The starting design was a nanobody modelled against a universal stress protein from Lentibacillus, with its CDR2 loop lying across a helix and the edge of a neighbouring strand. All structures and binding effects described here were predicted by computation, and none was measured.

Target sequence: MFCEKMVFAYDGSDVAKKALEKTVAIAKTNASIQIDVLFASELPQTPYVIEDVFEDMQQSMHEHGDAILTETKEKLSSLPNHIDYYAVEGRAPQTILQHAADQACDLIVIGNRGLTGIKEFLGSVSHYVVHHSQVPVLVVR

Starting nanobody: EVQLVESGGGLVQTGDSLRLSCAASGSPLSDLDGAWFRQAPGKQRELVARVKVSGIRWYADFAKVRFTISRDTAKQTVYLQMSSLRPEDTAVYYCAVTKDKKTYWGQGTQVTVSS

Modelled complex:
Amino acid sequence: MFCEKMVFAYDGSDVAKKALEKTVAIAKTNASIQIDVLFASELPQTPYVIEDVFEDMQQSMHEHGDAILTETKEKLSSLPNHIDYYAVEGRAPQTILQHAADQACDLIVIGNRGLTGIKEFLGSVSHYVVHHSQVPVLVVR
Amino acid sequence: EVQLVESGGGLVQTGDSLRLSCAASGSPLSDLDGAWFRQAPGKQRELVARVKVSGIRWYADFAKVRFTISRDTAKQTVYLQMSSLRPEDTAVYYCAVTKDKKTYWGQGTQVTVSS
């Protein structure tokens, strides 16, 4: 068995879609592999935000994350594997690492860059996760 | 019109667990996003957790390890299981549900965690 439980961090980017394809390929090797799909996003801090604006921003972020996870759930619906979906308000790299520890994941799967996509080999999220992970990290390009 | 009644709050000690309950009426819970928020004195109300109609669950970063949101649509109830409570969890906890972008709020239940 390649792994027993993996966490796949998904932000909807093209690179993350390639990471999703690899996640599916791994899942197909053994129906006993468990998969956690994780979306993490942080609201911007503003010192002078009014309550209605903050609530609208939070709701908008949740609608975006829900749309991403719902689409993913539909794409993964044919897999026999046990799949759980998580959305967390938090900084992505810290949230990914904490989730892997809390849920006893033995593999982390991420894209090499996020939505902002810079020309560097690794984006800030993947760089941080690779540097601090206690388990293998699969970085997909 | 949707109505919400929270229960389960109280005074507890650091390290204790509590389960908050929110009974919803006026609409099937299966049609509603459910949520728990909290507000400590002098602070803004903040999300603790949300469970969407789709089943997707959202957690604030502070809550993701110690708190679990769930719902029982047959009992029309949204739950918040809180464990390893700390004094900083002291707040009024509000149940909320959302239908068609309209949010309905409960009256709140006090949770107080002593040292």

Residues are numbered sequentially along each chain, without an antibody numbering scheme. In the binder's CDR2, R57 and Y59 formed backbone hydrogen bonds with the target strand, both with A87 and Y59 also with E89. Between them, W58 rested against the target's F39, M61, H62, G65, A87, V88 and E89. The binder's K52 and I56 lay against the target's helical D66, I56 also reached L69, and S54 made a backbone hydrogen bond to K73. From the framework, L47, D61 and K64 met the target's Q58, E89 and V88, respectively. Each candidate was made from the current lead, initially this design, and compared with it. Substitutions always refer to the binder.

The candidate carrying I56L in CDR2 was predicted to bind more weakly. Isoleucine had sat against the target's D66 and L69, whereas the leucine variant could not be placed reliably. The two side chains are the same size but branch at different carbons, so shape probably mattered here.

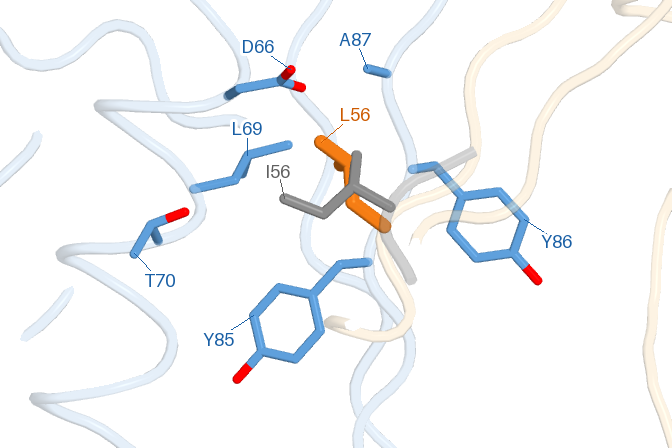
I56L near the target's D66, L69 and Y85, with the old side chain in gray, the new one in orange and target residues in blue. The close-ups each come from a single predicted structure, whose polar contacts are dashed; only those that persist from model to model count as bonds in the text.

Combining R50K and Y59H in CDR2 with K101R in CDR3 gave a design that was inferior by the score. K50 turned a glancing contact with the target's H62 into a hydrogen bond, and H59 kept the backbone pairing. R101 lost the lysine's faint contacts with the target's Q59 and E63. No single change could be blamed.

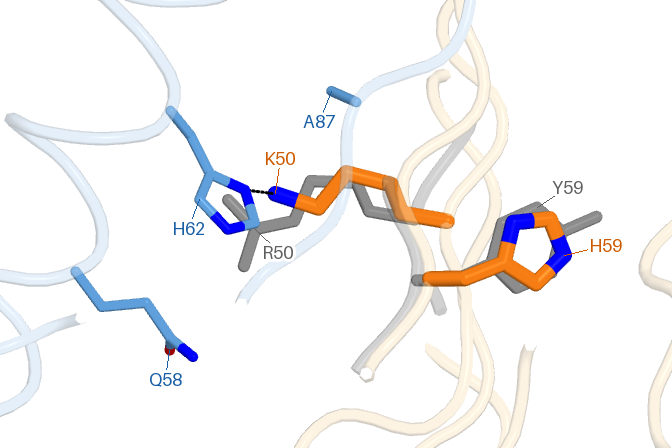
Y59H and R50K with the target's Q58, H62 and A87.

With R50Q, S54T and W58Y together, predicted binding was far weaker. No dependable pose emerged. Tyrosine offers less ring surface than the tryptophan that had spanned the target's helix and strand, a plausible cause, although the other two substitutions may have contributed.

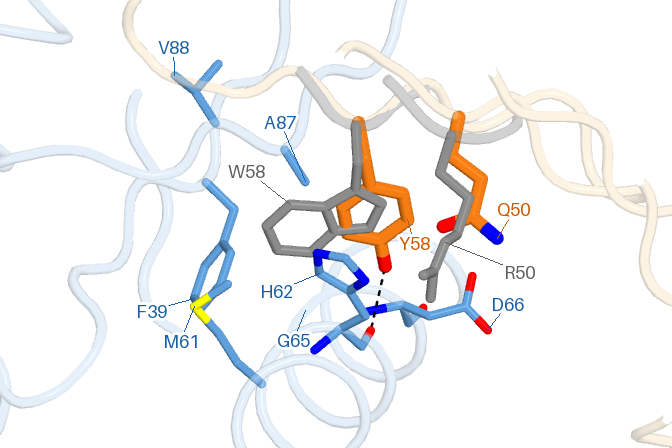
W58Y and R50Q near the target's F39, M61, H62 and A87.

Y59F left the score essentially unchanged. Phenylalanine kept the backbone bonds to the target's A87 and E89, while the binder's L47 and R50 settled against E89 and H62, respectively. The tyrosine hydroxyl appeared dispensable, but the starting design remained the current lead.

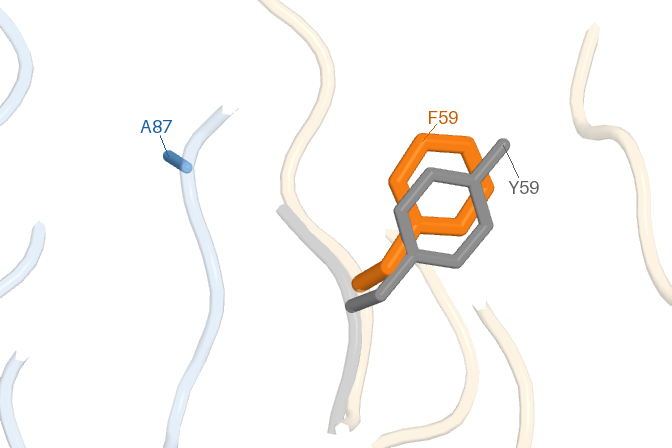
Y59F beside the target's A87.

Next came R50Q, S54Q and Y59I, a combination predicted to bind more weakly. Q50 only grazed the target's H62, and Q54 and I59 preserved their predecessors' backbone bonds. The binder's R57 gained a backbone bond to the target's Y85, but W58 lost contact with V88. Intact strand pairing was apparently not enough to maintain the fit.

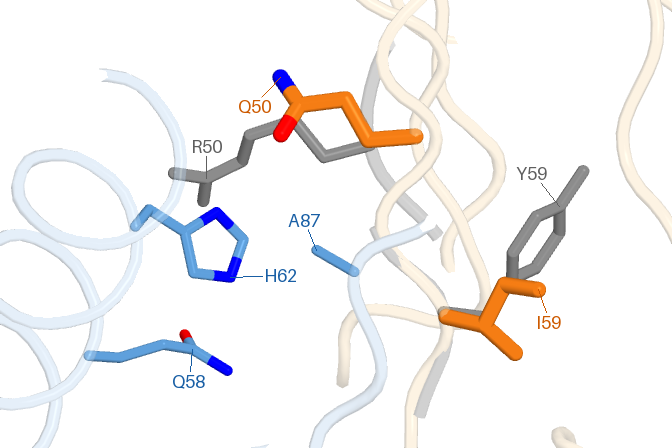
Y59I and R50Q with the target's Q58, H62 and A87.

Y59W proved superior by the score and became the current lead. Tryptophan retained the backbone bonds to the target's A87 and E89 and added side-chain contact with Y86, while the binder's K64 gained a hydrogen bond to the target's H99. The larger ring system probably reached aromatic surface that tyrosine and phenylalanine had left uncovered.

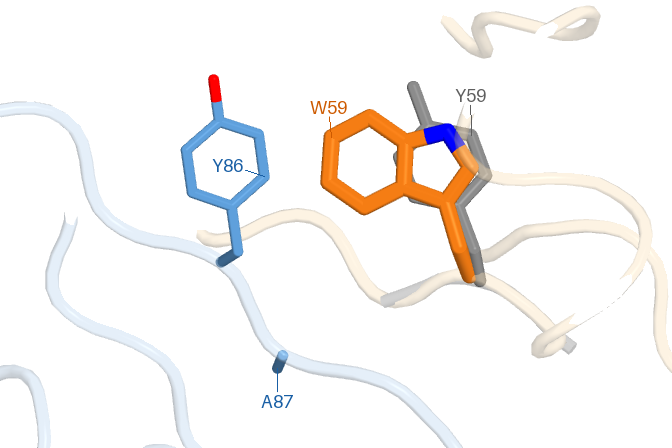
Y59W beside the target's Y86 and A87.

A candidate with R50Y and W58R in CDR2 and T98S in CDR3 was predicted to bind far more weakly. Its placement was uncertain. In the current lead, R50 hydrogen-bonded to the target's H62, W58 added a hydrogen bond to D66 to its broad packing, and T98 had no consistent contact. A flexible, charged arginine likely suited the largely nonpolar site of W58 poorly, though that change was not isolated.

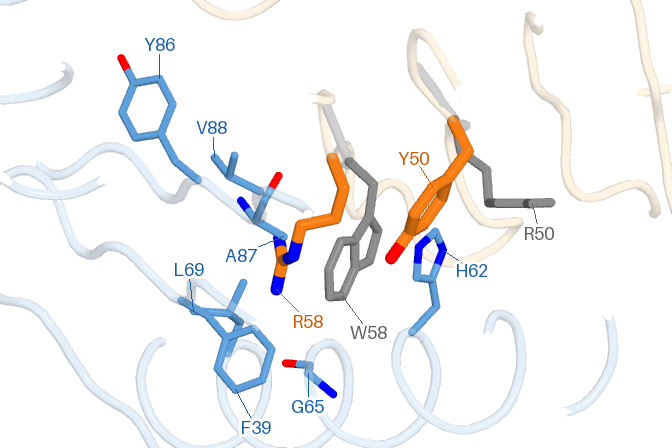
W58R and R50Y, overlaid on the earlier design's pose, near the target's F39, H62, G65 and A87.

For I56F, the prediction was tighter binding, and it joined W59 in the current lead. Isoleucine had by then touched only the target's L69, whereas phenylalanine covered D66, L69, T70 and Y85. The binder's S54 gained a hydrogen bond to D66 as K52 lost its salt bridge there. A broad, flat ring seemed to bridge helix and strand better than either branched side chain.

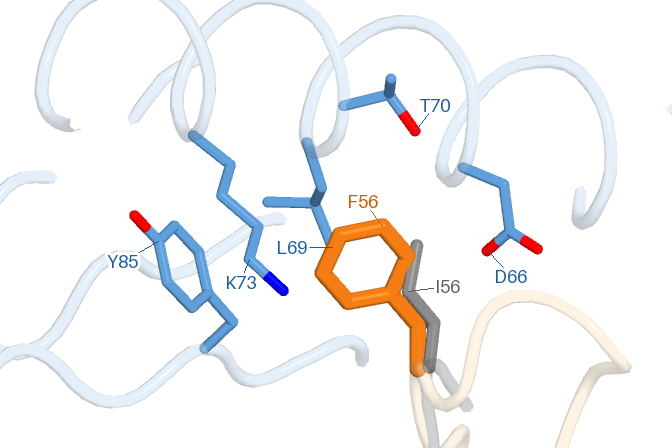
I56F among the target's D66, L69, T70, K73 and Y85.

R57T was inferior by the score. The backbone bond from position 57 to the target's A87 faded to a slight contact, and the binder's W59 came away from Y86. Meanwhile K52 regained its salt bridge to the target's D66, and framework residues D61 and V65 met V88 and D102. Threonine can form the same backbone bonds as arginine, so a small shift of the loop may explain these exchanges.

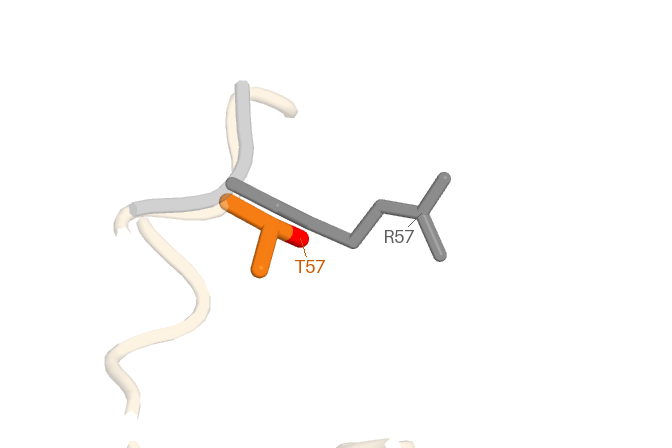
R57T, with no target residue close enough to be drawn.

Together, F56Y, R57K and W58P were predicted to bind much more weakly. The variant had no trustworthy pose. These positions had supplied two packed rings and a backbone bond to the target's A87. Proline removes the indole ring and constrains the backbone, which could have disrupted both packing and strand pairing, but the tyrosine and lysine could not be judged separately.

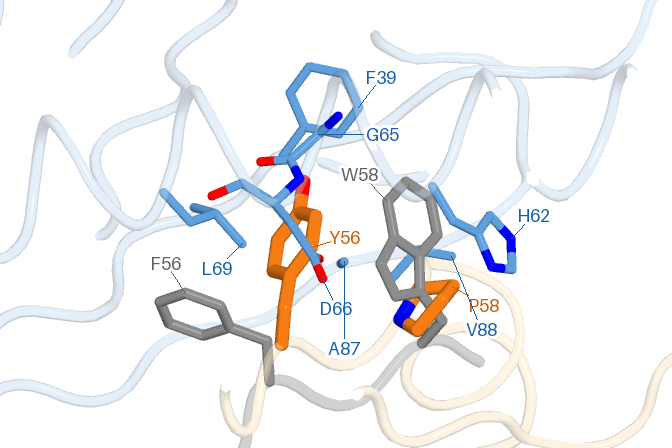
W58P and F56Y, overlaid on the earlier design's pose, near the target's F39, H62, D66 and L69.

In CDR3, T103S made no appreciable difference to predicted binding and was not kept. Serine reproduced threonine's hydrogen bond to the target's Q59, suggesting that the extra methyl group added little.

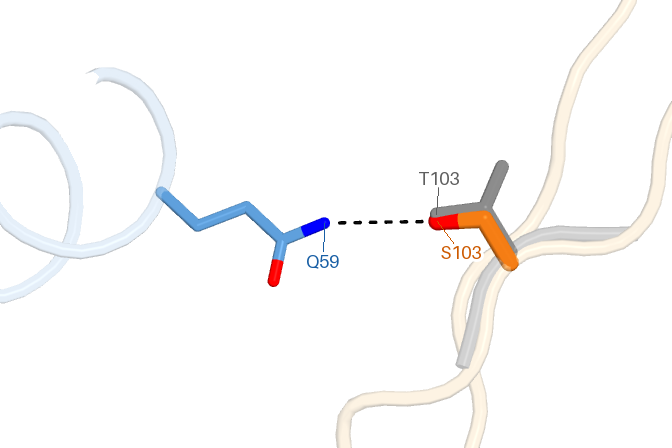
T103S beside the target's Q59.

The set S54D, F56I and W58Y was far inferior by the score. No reliable complex was obtained. Aspartate put a negative charge where serine had hydrogen-bonded to the target's acidic D66, isoleucine undid the earlier gain at position 56, and tyrosine shrank the ring at 58. Any of these could have contributed.

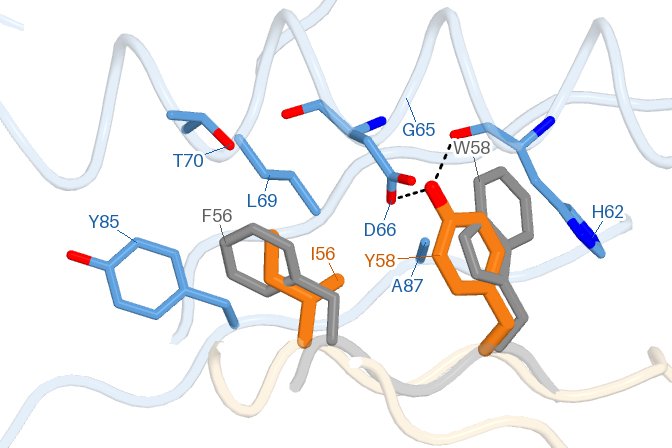
W58Y and F56I near the target's H62, D66, L69, Y85 and A87.

W58A, made alone, was predicted to bind far more weakly. The pose again became uncertain, this time attributable to one side chain. A methyl group cannot cover the surface from the target's F39 and G65 to V88, or donate a hydrogen bond to D66. Glycine leaves an opening on a helix face, and the flat indole probably anchored the binder by filling the one at G65.

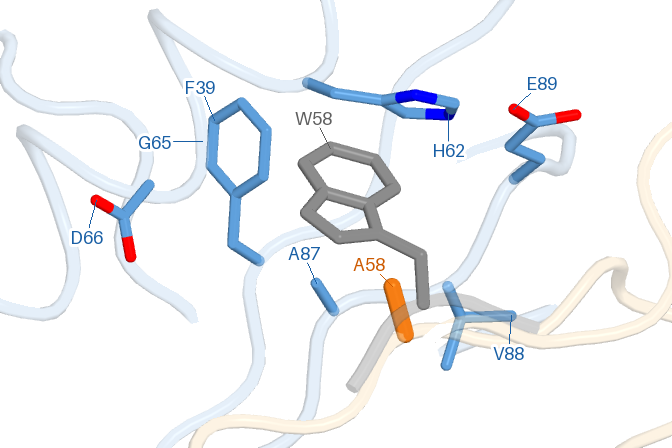
W58A amid the target's F39, H62, G65, D66, A87 and V88.

With R50N, the score stayed about level, and the current lead was retained. Arginine had hydrogen-bonded to the target's Q58 and H62, and asparagine kept only the bond to H62. The binder's K52 also moved onto H62 and V65 reached the target's D102, while S54 lost its bond to D66. These rearrangements may have offset one another.

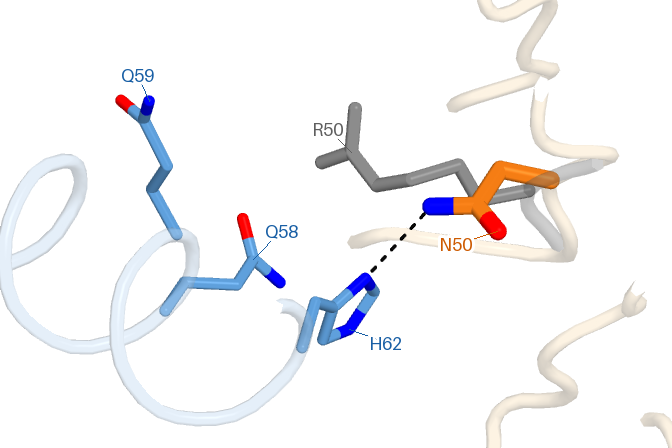
R50N with the target's Q58, Q59 and H62.

G34V in CDR1, combined with K52R and R57T, was predicted to bind more tightly, and all three entered the current lead. K52 had formed a salt bridge with the target's E63 and leaned on D66; R52 formed its salt bridge with D66 and also lay against H62, a role suited to its flat, charged tip. Position 34 made no lasting target contact before or after. T57 again loosened from the target's A87, and W59 left Y86. The binder's L47 moved from the target's Q58 to E89, while S54 and D61 gained packing on D66 and V88. Since R57T alone had been unfavourable, the gain probably involved R52, an indirect effect of V34, or the combination.

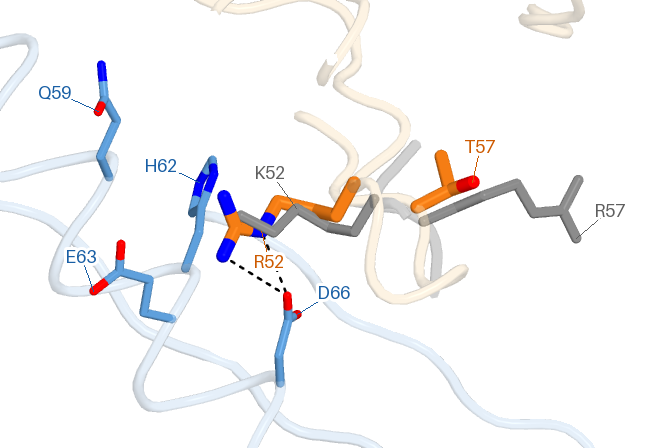
K52R and R57T with the target's Q59, H62, E63 and D66.

D100G in CDR3 was roughly neutral by the score and was not adopted. Neither residue engaged the target consistently, which fitted the lack of effect, although the binder's S54 lost some packing on the target's D66.

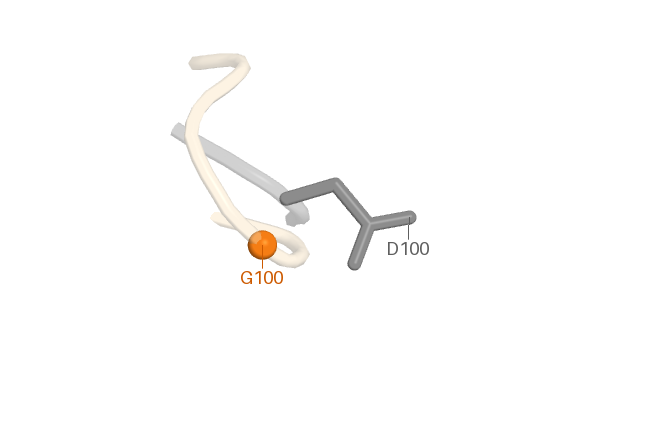
D100G, with no target residue near enough to be drawn.

Predicted binding was much weaker with F56N. Phenylalanine had covered the target's D66, L69, T70 and Y85, and the asparagine variant had no well-defined pose. A small polar amide presumably could not replace that nonpolar surface.

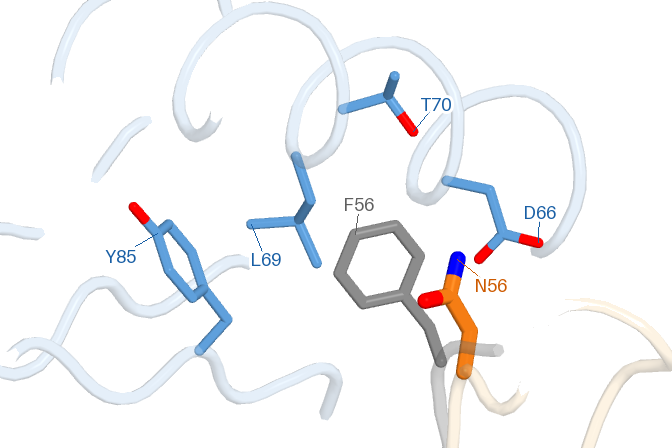
F56N, overlaid on the earlier design's pose, near the target's D66, L69, T70 and Y85.

The best design overall carried G34V, K52R, I56F, R57T and Y59W. It had a confidently modelled interface and was predicted to bind far more tightly than the start.

Final nanobody: EVQLVESGGGLVQTGDSLRLSCAASGSPLSDLDVAWFRQAPGKQRELVARVRVSGFTWWADFAKVRFTISRDTAKQTVYLQMSSLRPEDTAVYYCAVTKDKKTYWGQGTQVTVSS

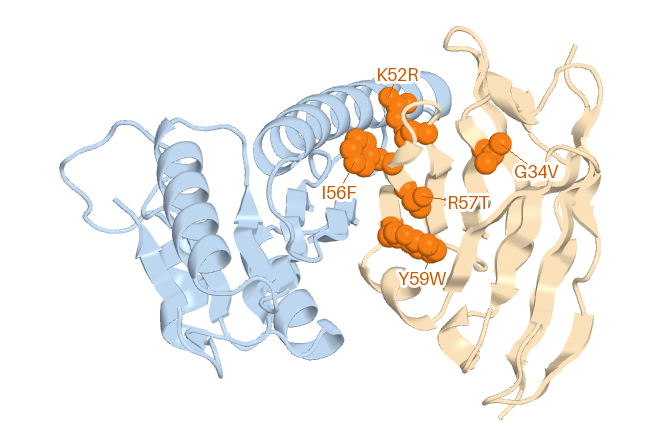
The whole final complex, with the target in pale blue, the binder in pale orange and the side chains that differ from the start as orange spheres.

For this target, the predictions favored large aromatic side chains in CDR2: tryptophan at 58 between the target's helix and strand, and phenylalanine at 56 over its L69, T70 and Y85. They also favored tryptophan at 59, with its backbone paired to the target's A87 and E89, although its contact with Y86 did not persist. Around this core, the best model used polar and basic partners, with the binder's R52 and S54 at the target's D66, R50 at Q58 and H62, and T103 at Q59. Salt bridges from the binder's R45 and K101 to the target's E51 and E63 complemented the acidic surface. Asparagine at 50, serine at 103 and glycine at 100 were tolerated.

The predictions argued against leucine or asparagine at 56, against threonine at 57 on its own, and above all against giving up W58, since every candidate that lacked it was computed to bind far more weakly.